# Mutations in an antibody Fv designed against AlkB

The target was the alkylated DNA repair dioxygenase AlkB.

Target sequence: MTERFVSRHDEPLTSNDLEICQRALDGILARLKVGKDTEEAQRAAAIIIELYRQGVHQDKQLVELAAVARGVGNPD

Starting Fv, numbered sequentially along each chain: VH: QVHLVQSGAEVKKPGASVKVSCKASGYTFTDQIMHWVRQAPGQRLEWMGWILPLLGLTRYSQKFQDRVTITRDTSASTAYMELSSLRSEDTAVYYCALTIVSSDGGRLEIWGQGTMVTVSS VL: DIVMTQSPDSLAVSLGERATINCKSSQNLFYSNRGKNALAWYQQKPGQPPKLLFYWASTRASGVPDRFSGSGSGTDFTLTISSLQAEDVAVYYCHQSNQNPETFGGGTKVEIK

Predicted starting complex, target first:
Amino acid sequence: MTERFVSRHDEPLTSNDLEICQRALDGILARLKVGKDTEEAQRAAAIIIELYRQGVHQDKQLVELAAVARGVGNPD
Amino acid sequence: QVHLVQSGAEVKKPGASVKVSCKASGYTFTDQIMHWVRQAPGQRLEWMGWILPLLGLTRYSQKFQDRVTITRDTSASTAYMELSSLRSEDTAVYYCALTIVSSDGGRLEIWGQGTMVTVSS
Amino acid sequence: DIVMTQSPDSLAVSLGERATINCKSSQNLFYSNRGKNALAWYQQKPGQPPKLLFYWASTRASGVPDRFSGSGSGTDFTLTISSLQAEDVAVYYCHQSNQNPETFGGGTKVEIK
């Protein structure tokens, strides 16, 4: 008798969730002219996925927030 | 255009492992989630897991969690599925497949040709 | 896991007649982040990989003839072939992507009567 209690915050991402993230990634990479096969793209993708997990599910919001976070996360 | 080409058929004994490759071309490999799906003879399709090649992020079906490993080599535009501790019920055709990011996004739109893995004593 | 149940298991239809394939999921497939049902249909012929027909329940994939239609919502979905052609002889599968693990129906074999 094992019962799995699942809440919205605990649910694993589905492929549909990642599709939204990928569309947002494509948008931000195109805007910033960053190559898809780069460390910058990897960092942007990780930021977008985390924003998605935090409840940001709309493409435009993901792009805008990731652009801001990438700027803060890429001061190097 | 977009092609997925899988490695050739394999014959294995129970307890062995198999590693199936899936080479992608015609798109940027790191852009798309790649799924692995198998089909035993006369049976329904069975989802095994996916990988996001850009990050190496994976998710597996709980049924296979302890035996499957999905990896990729981005420089070779190739994904791999390794299934260990093979049993006769693992005899199946193994497919790689991807969703093409288009206007609406699709489900498994592009499929590899399949790799037959036969497990027999 | 979401169980996908297809009916019938097999279906014999005369050329030019309507074929109707049903798929029922054990849980609602509504994906709120897109406002659509995470349900796809595939056609598979012997010795071939599956071919995508519909996703989001009713969105037609590229190259799929107009005689095919997908409909339904929630837990009940239908694939319809309005005028069966010889080339439509295949096994048809429904597929949910709303919850891991993604799961498929048992298939419906469509044959010419």

Nothing was measured experimentally, and all structures and effects on binding are computational predictions.

## 1. VH I33S + VH D104L + VL R34F

The predicted binding verdict on this variant was a large loss, leaving the starting design as the incumbent. VH I33 had rested against target S15, L18 and Q22, while VH D104 and VL R34 lay by target R23. The variant could not be placed reliably on the target. Shrinking the isoleucine may have removed useful packing, but no mutation could be blamed individually.

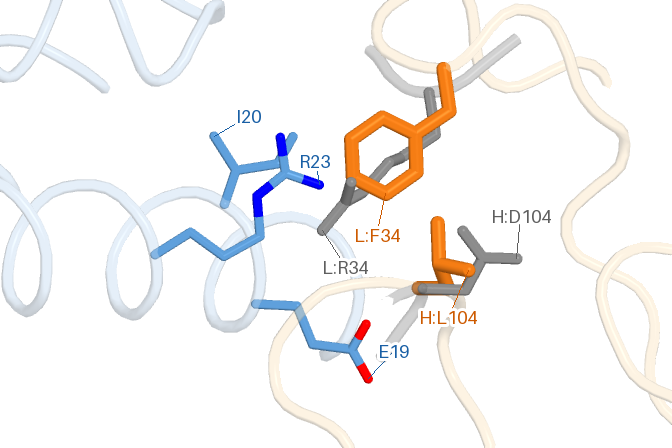
VL R34F and VH D104L beside target E19, I20 and R23, with old side chains gray, new ones orange and target residues blue. The close-ups each come from a single predicted structure, whose polar contacts are dashed; the text follows the consensus of the predictions, so the two can differ.

## 2. VH R107K + VL W56S

With this pair present, the modelled hold on the target loosened greatly. VH R107 had hydrogen-bonded to target N16 and formed a salt bridge with E19, while VL W56 lay against the same asparagine. No dependable complex emerged. Lysine kept the charge but lacked arginine's hydrogen-bonding geometry, and serine removed an aromatic surface, so either change could have mattered.

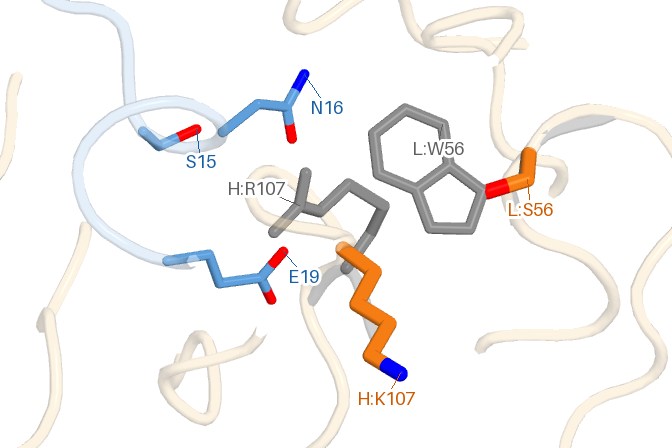
VH R107K and VL W56S, superimposed on the incumbent's pose, near target S15, N16 and E19.

## 3. VL S97V

VL S97V was expected to weaken binding severely. The serine had engaged target N16 through backbone and side-chain hydrogen bonds. Valine lacks the hydroxyl and branches close to the backbone, which may have suited this polar site poorly, although its own contacts could not be established.

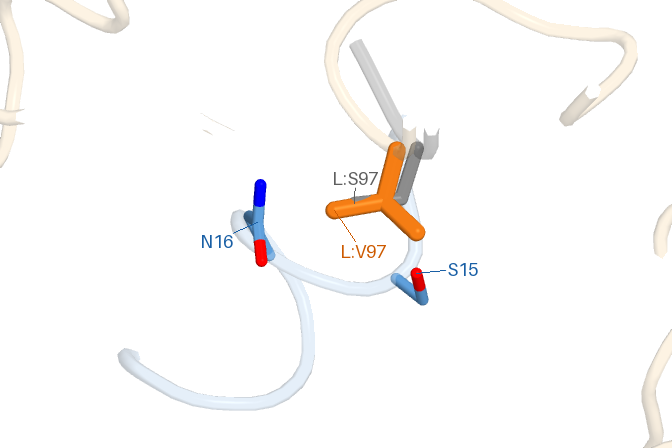
VL S97V beside target S15 and N16.

## 4. VH T28S + VL S97R

The computed verdict on this pair was essentially no change, and it was not retained. VH position 28 stayed marginal to target K36. VL R97 lost the serine's side-chain bond to target N16 but kept the backbone bond, met S15 and formed a salt bridge with E19. The site thus accommodated a long, flexible polar residue, whose new contacts perhaps offset the loss.

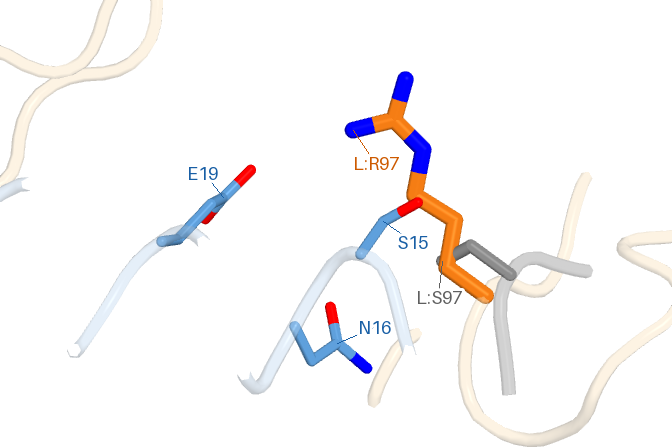
VL S97R among target S15, N16 and E19.

## 5. VH L57Y + VL Y31V

Once both mutations were present, the predicted grip became far weaker. VH L57 had only grazed target I49, whereas VL Y31 had lain against target N16, D17 and I20 and hydrogen-bonded to N16, D17 and Y52. Losing that ring and hydroxyl seemed the likelier cause, but the mutations were not separated and the variant's placement was uncertain.

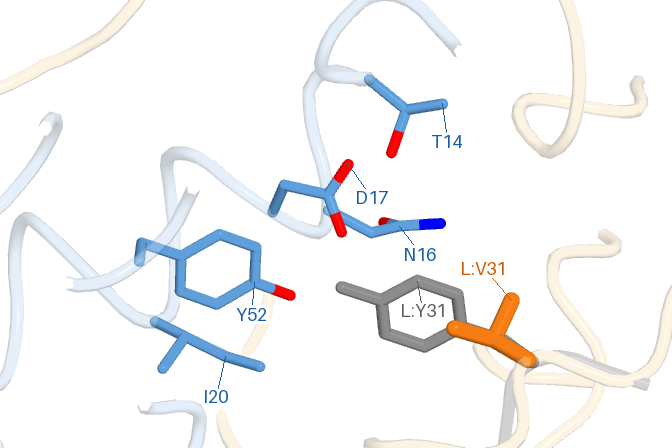
VL Y31V, overlaid on the incumbent's pose, with target T14, N16, D17, I20 and Y52.

## 6. VH R59W

VH R59W was expected to improve binding, and this variant became the incumbent. The arginine had contacted target P12 while holding its positive charge near target R53. Tryptophan touched P12 only lightly, suggesting that relief of repulsion mattered more than packing. Elsewhere, VH G106 gained a backbone hydrogen bond to target N16, VH I33 shifted from target S15 to E19, and VH R107 lost its salt bridge.

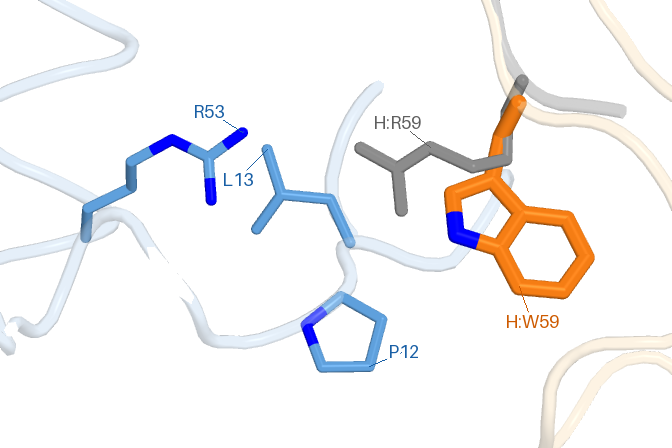
VH R59W near target P12, L13 and R53.

## 7. VH D31L

The binding prediction for VH D31L was a loss. Leucine preserved contact with target K36 and made a backbone hydrogen bond to Q22, but could not reproduce the aspartate's salt bridge to K36. That charge pair apparently outweighed the compensations, which included a restored bridge between VH R107 and target E19.

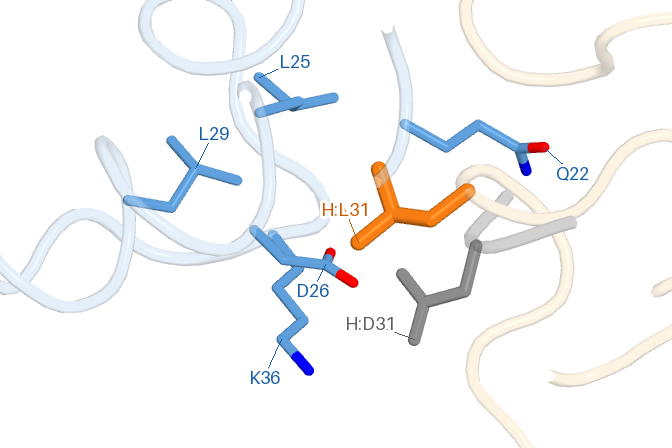
VH D31L with target Q22, L25, D26, L29 and K36.

## 8. VH G106S + VL N33R

With these mutations in place, the modelled hold stayed about the same, and the incumbent stood. VH S106 kept the backbone bond to target N16 and added a hydrogen bond to S15 and packing against both. VL R33 preserved hydrogen bonds to target Y52 and H57 and gained a salt bridge with D17. Although VH I33 lost contact with target E19, the richer contacts did not readily explain the flat result.

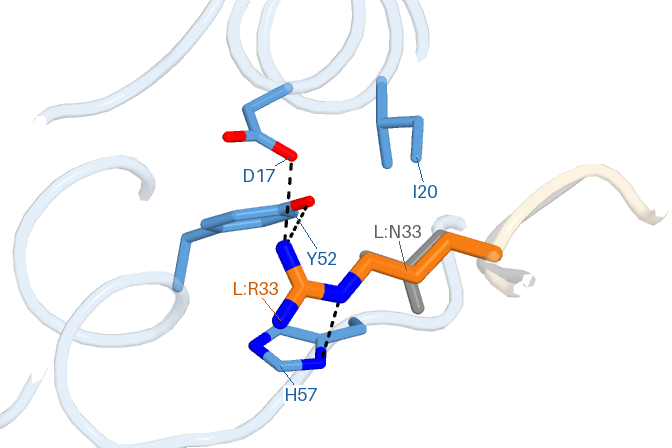
VL N33R beside target D17, I20, Y52 and H57.

## 9. VH Q32R

VH Q32R was expected to leave binding much as it was, and was not adopted. Glutamine had skirted target E19 and Q22, and arginine merely brushed Q22, finding no acidic partner. A backbone hydrogen bond between VH S103 and target R23 disappeared without evident cost.

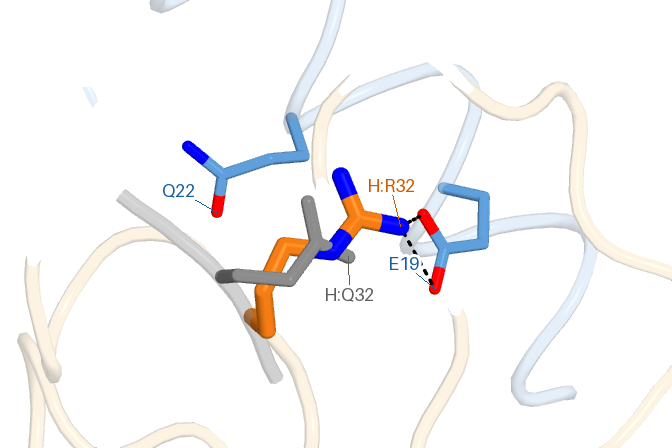
VH Q32R near target E19 and Q22.

## 10. VH Q32H + VL E102R

The computed outcome for this pair was a large loss of binding, with no reliable bound arrangement. VH Q32 had been peripheral, whereas VL E102 had hydrogen-bonded to target S15. Replacing that acceptor with a longer, positive donor was a plausible cause, though it was not tested alone.

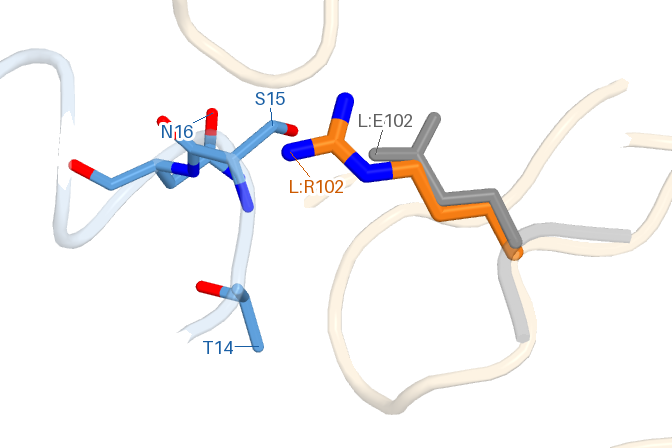
VL E102R, superimposed on the incumbent's pose, beside target T14, S15 and N16.

## 11. VH L57F + VL N98D

When the Fv carried this pair, its predicted hold loosened. VH F57 made fuller contact with target I49 than leucine had, while VL D98, like the asparagine, scarcely reached target T14. These contacts did not account for the loss.

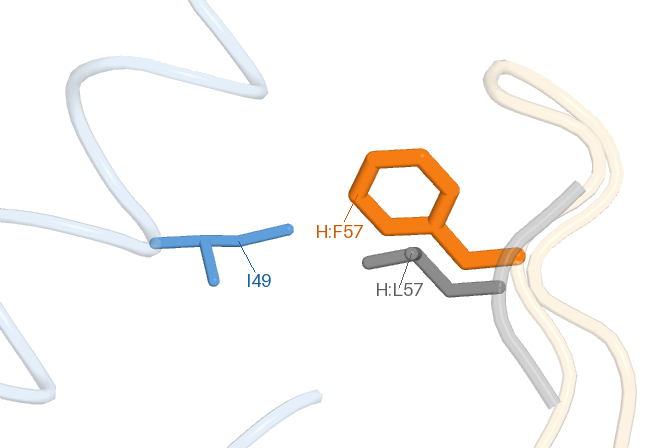
VH L57F beside target I49.

## 12. VH T30P + VL R34T + VL N98Y

This combination was expected to weaken binding greatly. VH T30 had hydrogen-bonded to target D37, VL R34 had sat near the like-charged target R23, and VL N98 had grazed target T14. The new contacts could not be resolved. Any relief of repulsion was presumably outweighed, perhaps by proline's backbone constraint or tyrosine's bulk.

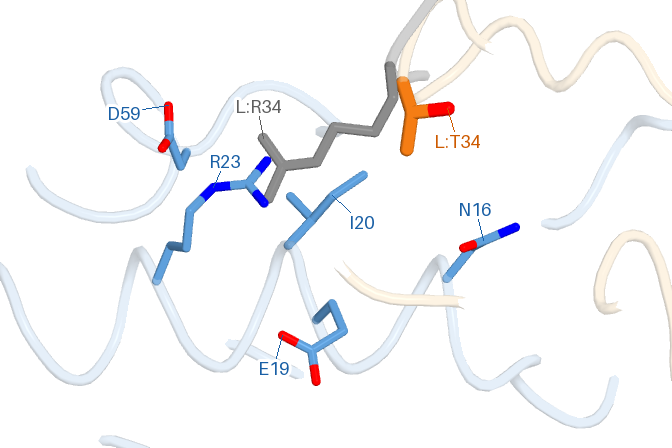
VL R34T with target N16, E19, I20, R23 and D59.

## 13. VH I33K

The predicted verdict on VH I33K was a large loss. Isoleucine had fitted against target L18 and E19, and the lysine variant found no convincing placement. Despite the nearby glutamate, the site appeared to need nonpolar packing, probably because burying a charge there was costly.

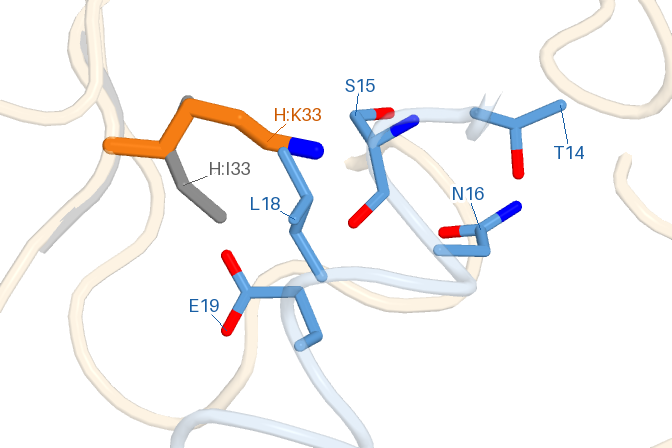
VH I33K, overlaid on the incumbent's pose, among target T14, S15, N16, L18 and E19.

## 14. VL Q99N

With VL Q99N present, the computed grip slackened. The mutation shortened the side chain by a methylene while preserving its amide. Both residues made only glancing contact with target T14, and VH I33 regained contact with target S15, so the interface offered no clear explanation.

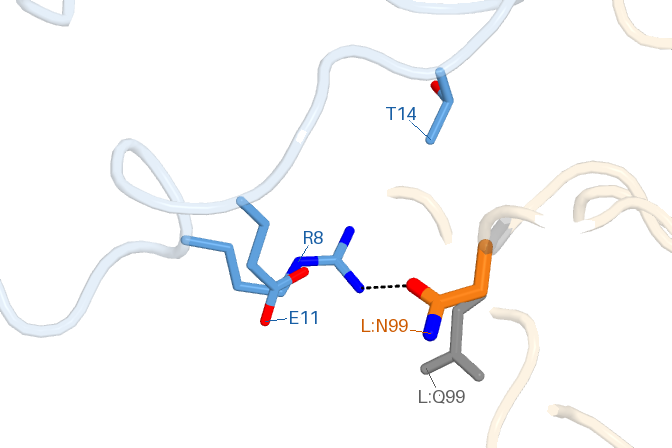
VL Q99N near target R8, E11 and T14.

## 15. VH L54I + VL N33R

This pair was expected to improve binding and was carried into the new incumbent. Where VH L54 had met only target Q42, isoleucine covered A41, Q42 and A45, a helical patch suited to an aliphatic side chain. VL R33 kept the hydrogen bonds to target Y52 and H57, adding the D17 salt bridge and packing against I20 and Y52. VH T28, W50 and L52 also gained contacts. The neutral result of variant 8, which shared VL N33R, suggested a role for VH L54I without isolating it.

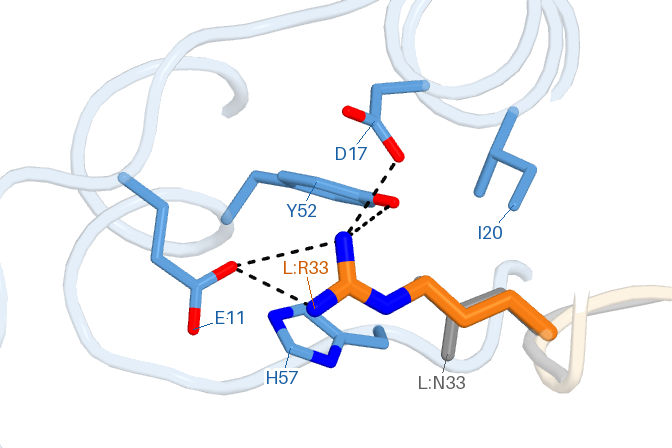
VL N33R with target E11, D17, I20, Y52 and H57.

## 16. VH S102R + VL F30Y

The binding prediction for this pair was no appreciable change, so the incumbent remained. VH R102 exchanged the serine's backbone hydrogen bond to target R23 for a salt bridge with D26, but approached the positive K36. VH T28 and T30 lost their respective contacts with target K36 and D37, so gains and losses may have cancelled. Neither residue at VL position 30 engaged the target consistently.

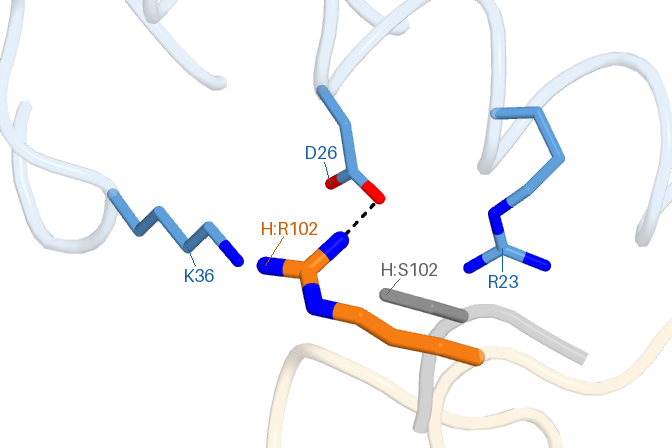
VH S102R beside target R23, D26 and K36.

## 17. VH Q32H + VH S102R + VH G106S

With these mutations together, the modelled hold tightened, and the variant became the incumbent. VH R102 now bridged to target D26 while retaining the backbone bond to R23 and lying along Q22 and R23, though still near K36. VH S106 added a hydrogen bond to target S15 and packing against S15 and N16, while VH H32 stayed peripheral. Each mutation had appeared earlier in a variant that brought no gain, so the benefit could be assigned only to the combination.

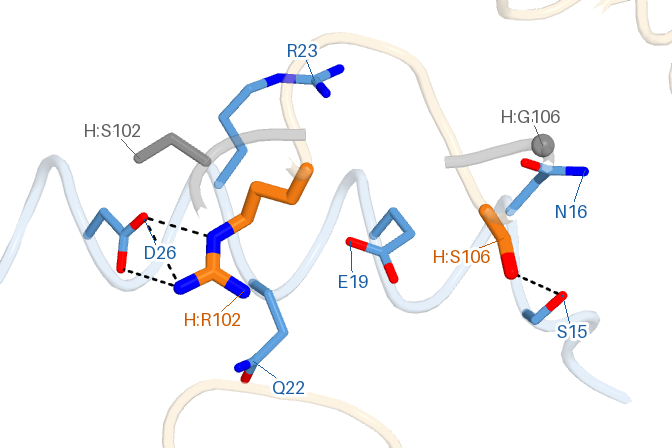
VH S102R and VH G106S along target S15, N16, E19, Q22, R23 and D26.

## 18. VH T28Q + VH I33R + VH R102Y

This variant was expected to weaken binding sharply and was discarded. VH T28 had contacted target K36, VH I33 had rested on target L18 and E19, and VH R102 had paired with target D26. No trustworthy complex was obtained. A charge at VH position 33 echoed variant 13, although removal of the salt bridge could also have contributed.

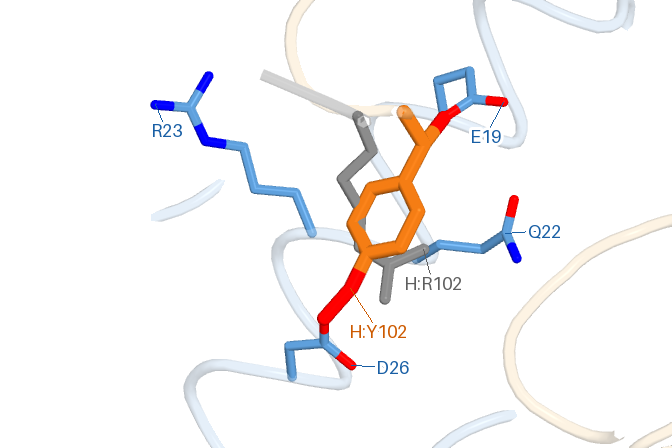
VH R102Y near target E19, Q22, R23 and D26.

## The resulting design and the target's preferences

Variant 17 was the best design overall, with predicted binding far better than at the start and a confidently modelled interface. It carried VH Q32H + L54I + R59W + S102R + G106S and VL N33R.

Final Fv: VH: QVHLVQSGAEVKKPGASVKVSCKASGYTFTDHIMHWVRQAPGQRLEWMGWILPILGLTWYSQKFQDRVTITRDTSASTAYMELSSLRSEDTAVYYCALTIVRSDGSRLEIWGQGTMVTVSS VL: DIVMTQSPDSLAVSLGERATINCKSSQNLFYSRRGKNALAWYQQKPGQPPKLLFYWASTRASGVPDRFSGSGSGTDFTLTISSLQAEDVAVYYCHQSNQNPETFGGGTKVEIK

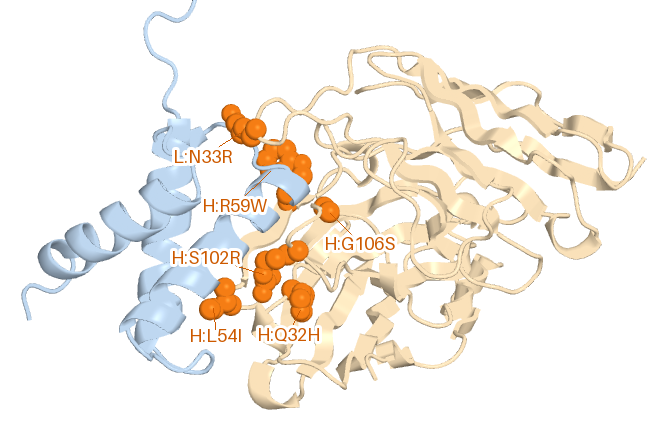
The final complex, with the target pale blue, the binder pale orange and side chains that differ from the start as orange spheres.

The predictions favored a polar network around target S15, N16 and D17. It drew on a hydroxyl-bearing ring at VL Y31, an acceptor at VL E102 and small hydrogen-bonding residues at VL S97 and VH S106, with VL W56 alongside. Nonpolar side chains were preferred where VH I33 and W50 met target L18, and where VH I54 and L55 covered the helix around target A45. Complementary charges completed the interface, pairing VH D31 with target K36, VH R102 with target D26 and VL R33 with target D17, although these arginines accompanied gains only in particular combinations. Near target R53, uncharged tryptophan was favored over arginine at VH position 59.

Single mutations argued against a positive charge at VH position 33, valine at VL position 97, removal of the VH D31 carboxylate and shortening of VL Q99. Combined mutations cautioned, less directly, against replacing VL Y31, R34, W56 or E102, or VH R107. Overall, the predictions favored preserving the existing hydrogen bonds and packing while refining the fit around them, since added contacts did not by themselves ensure better computed binding.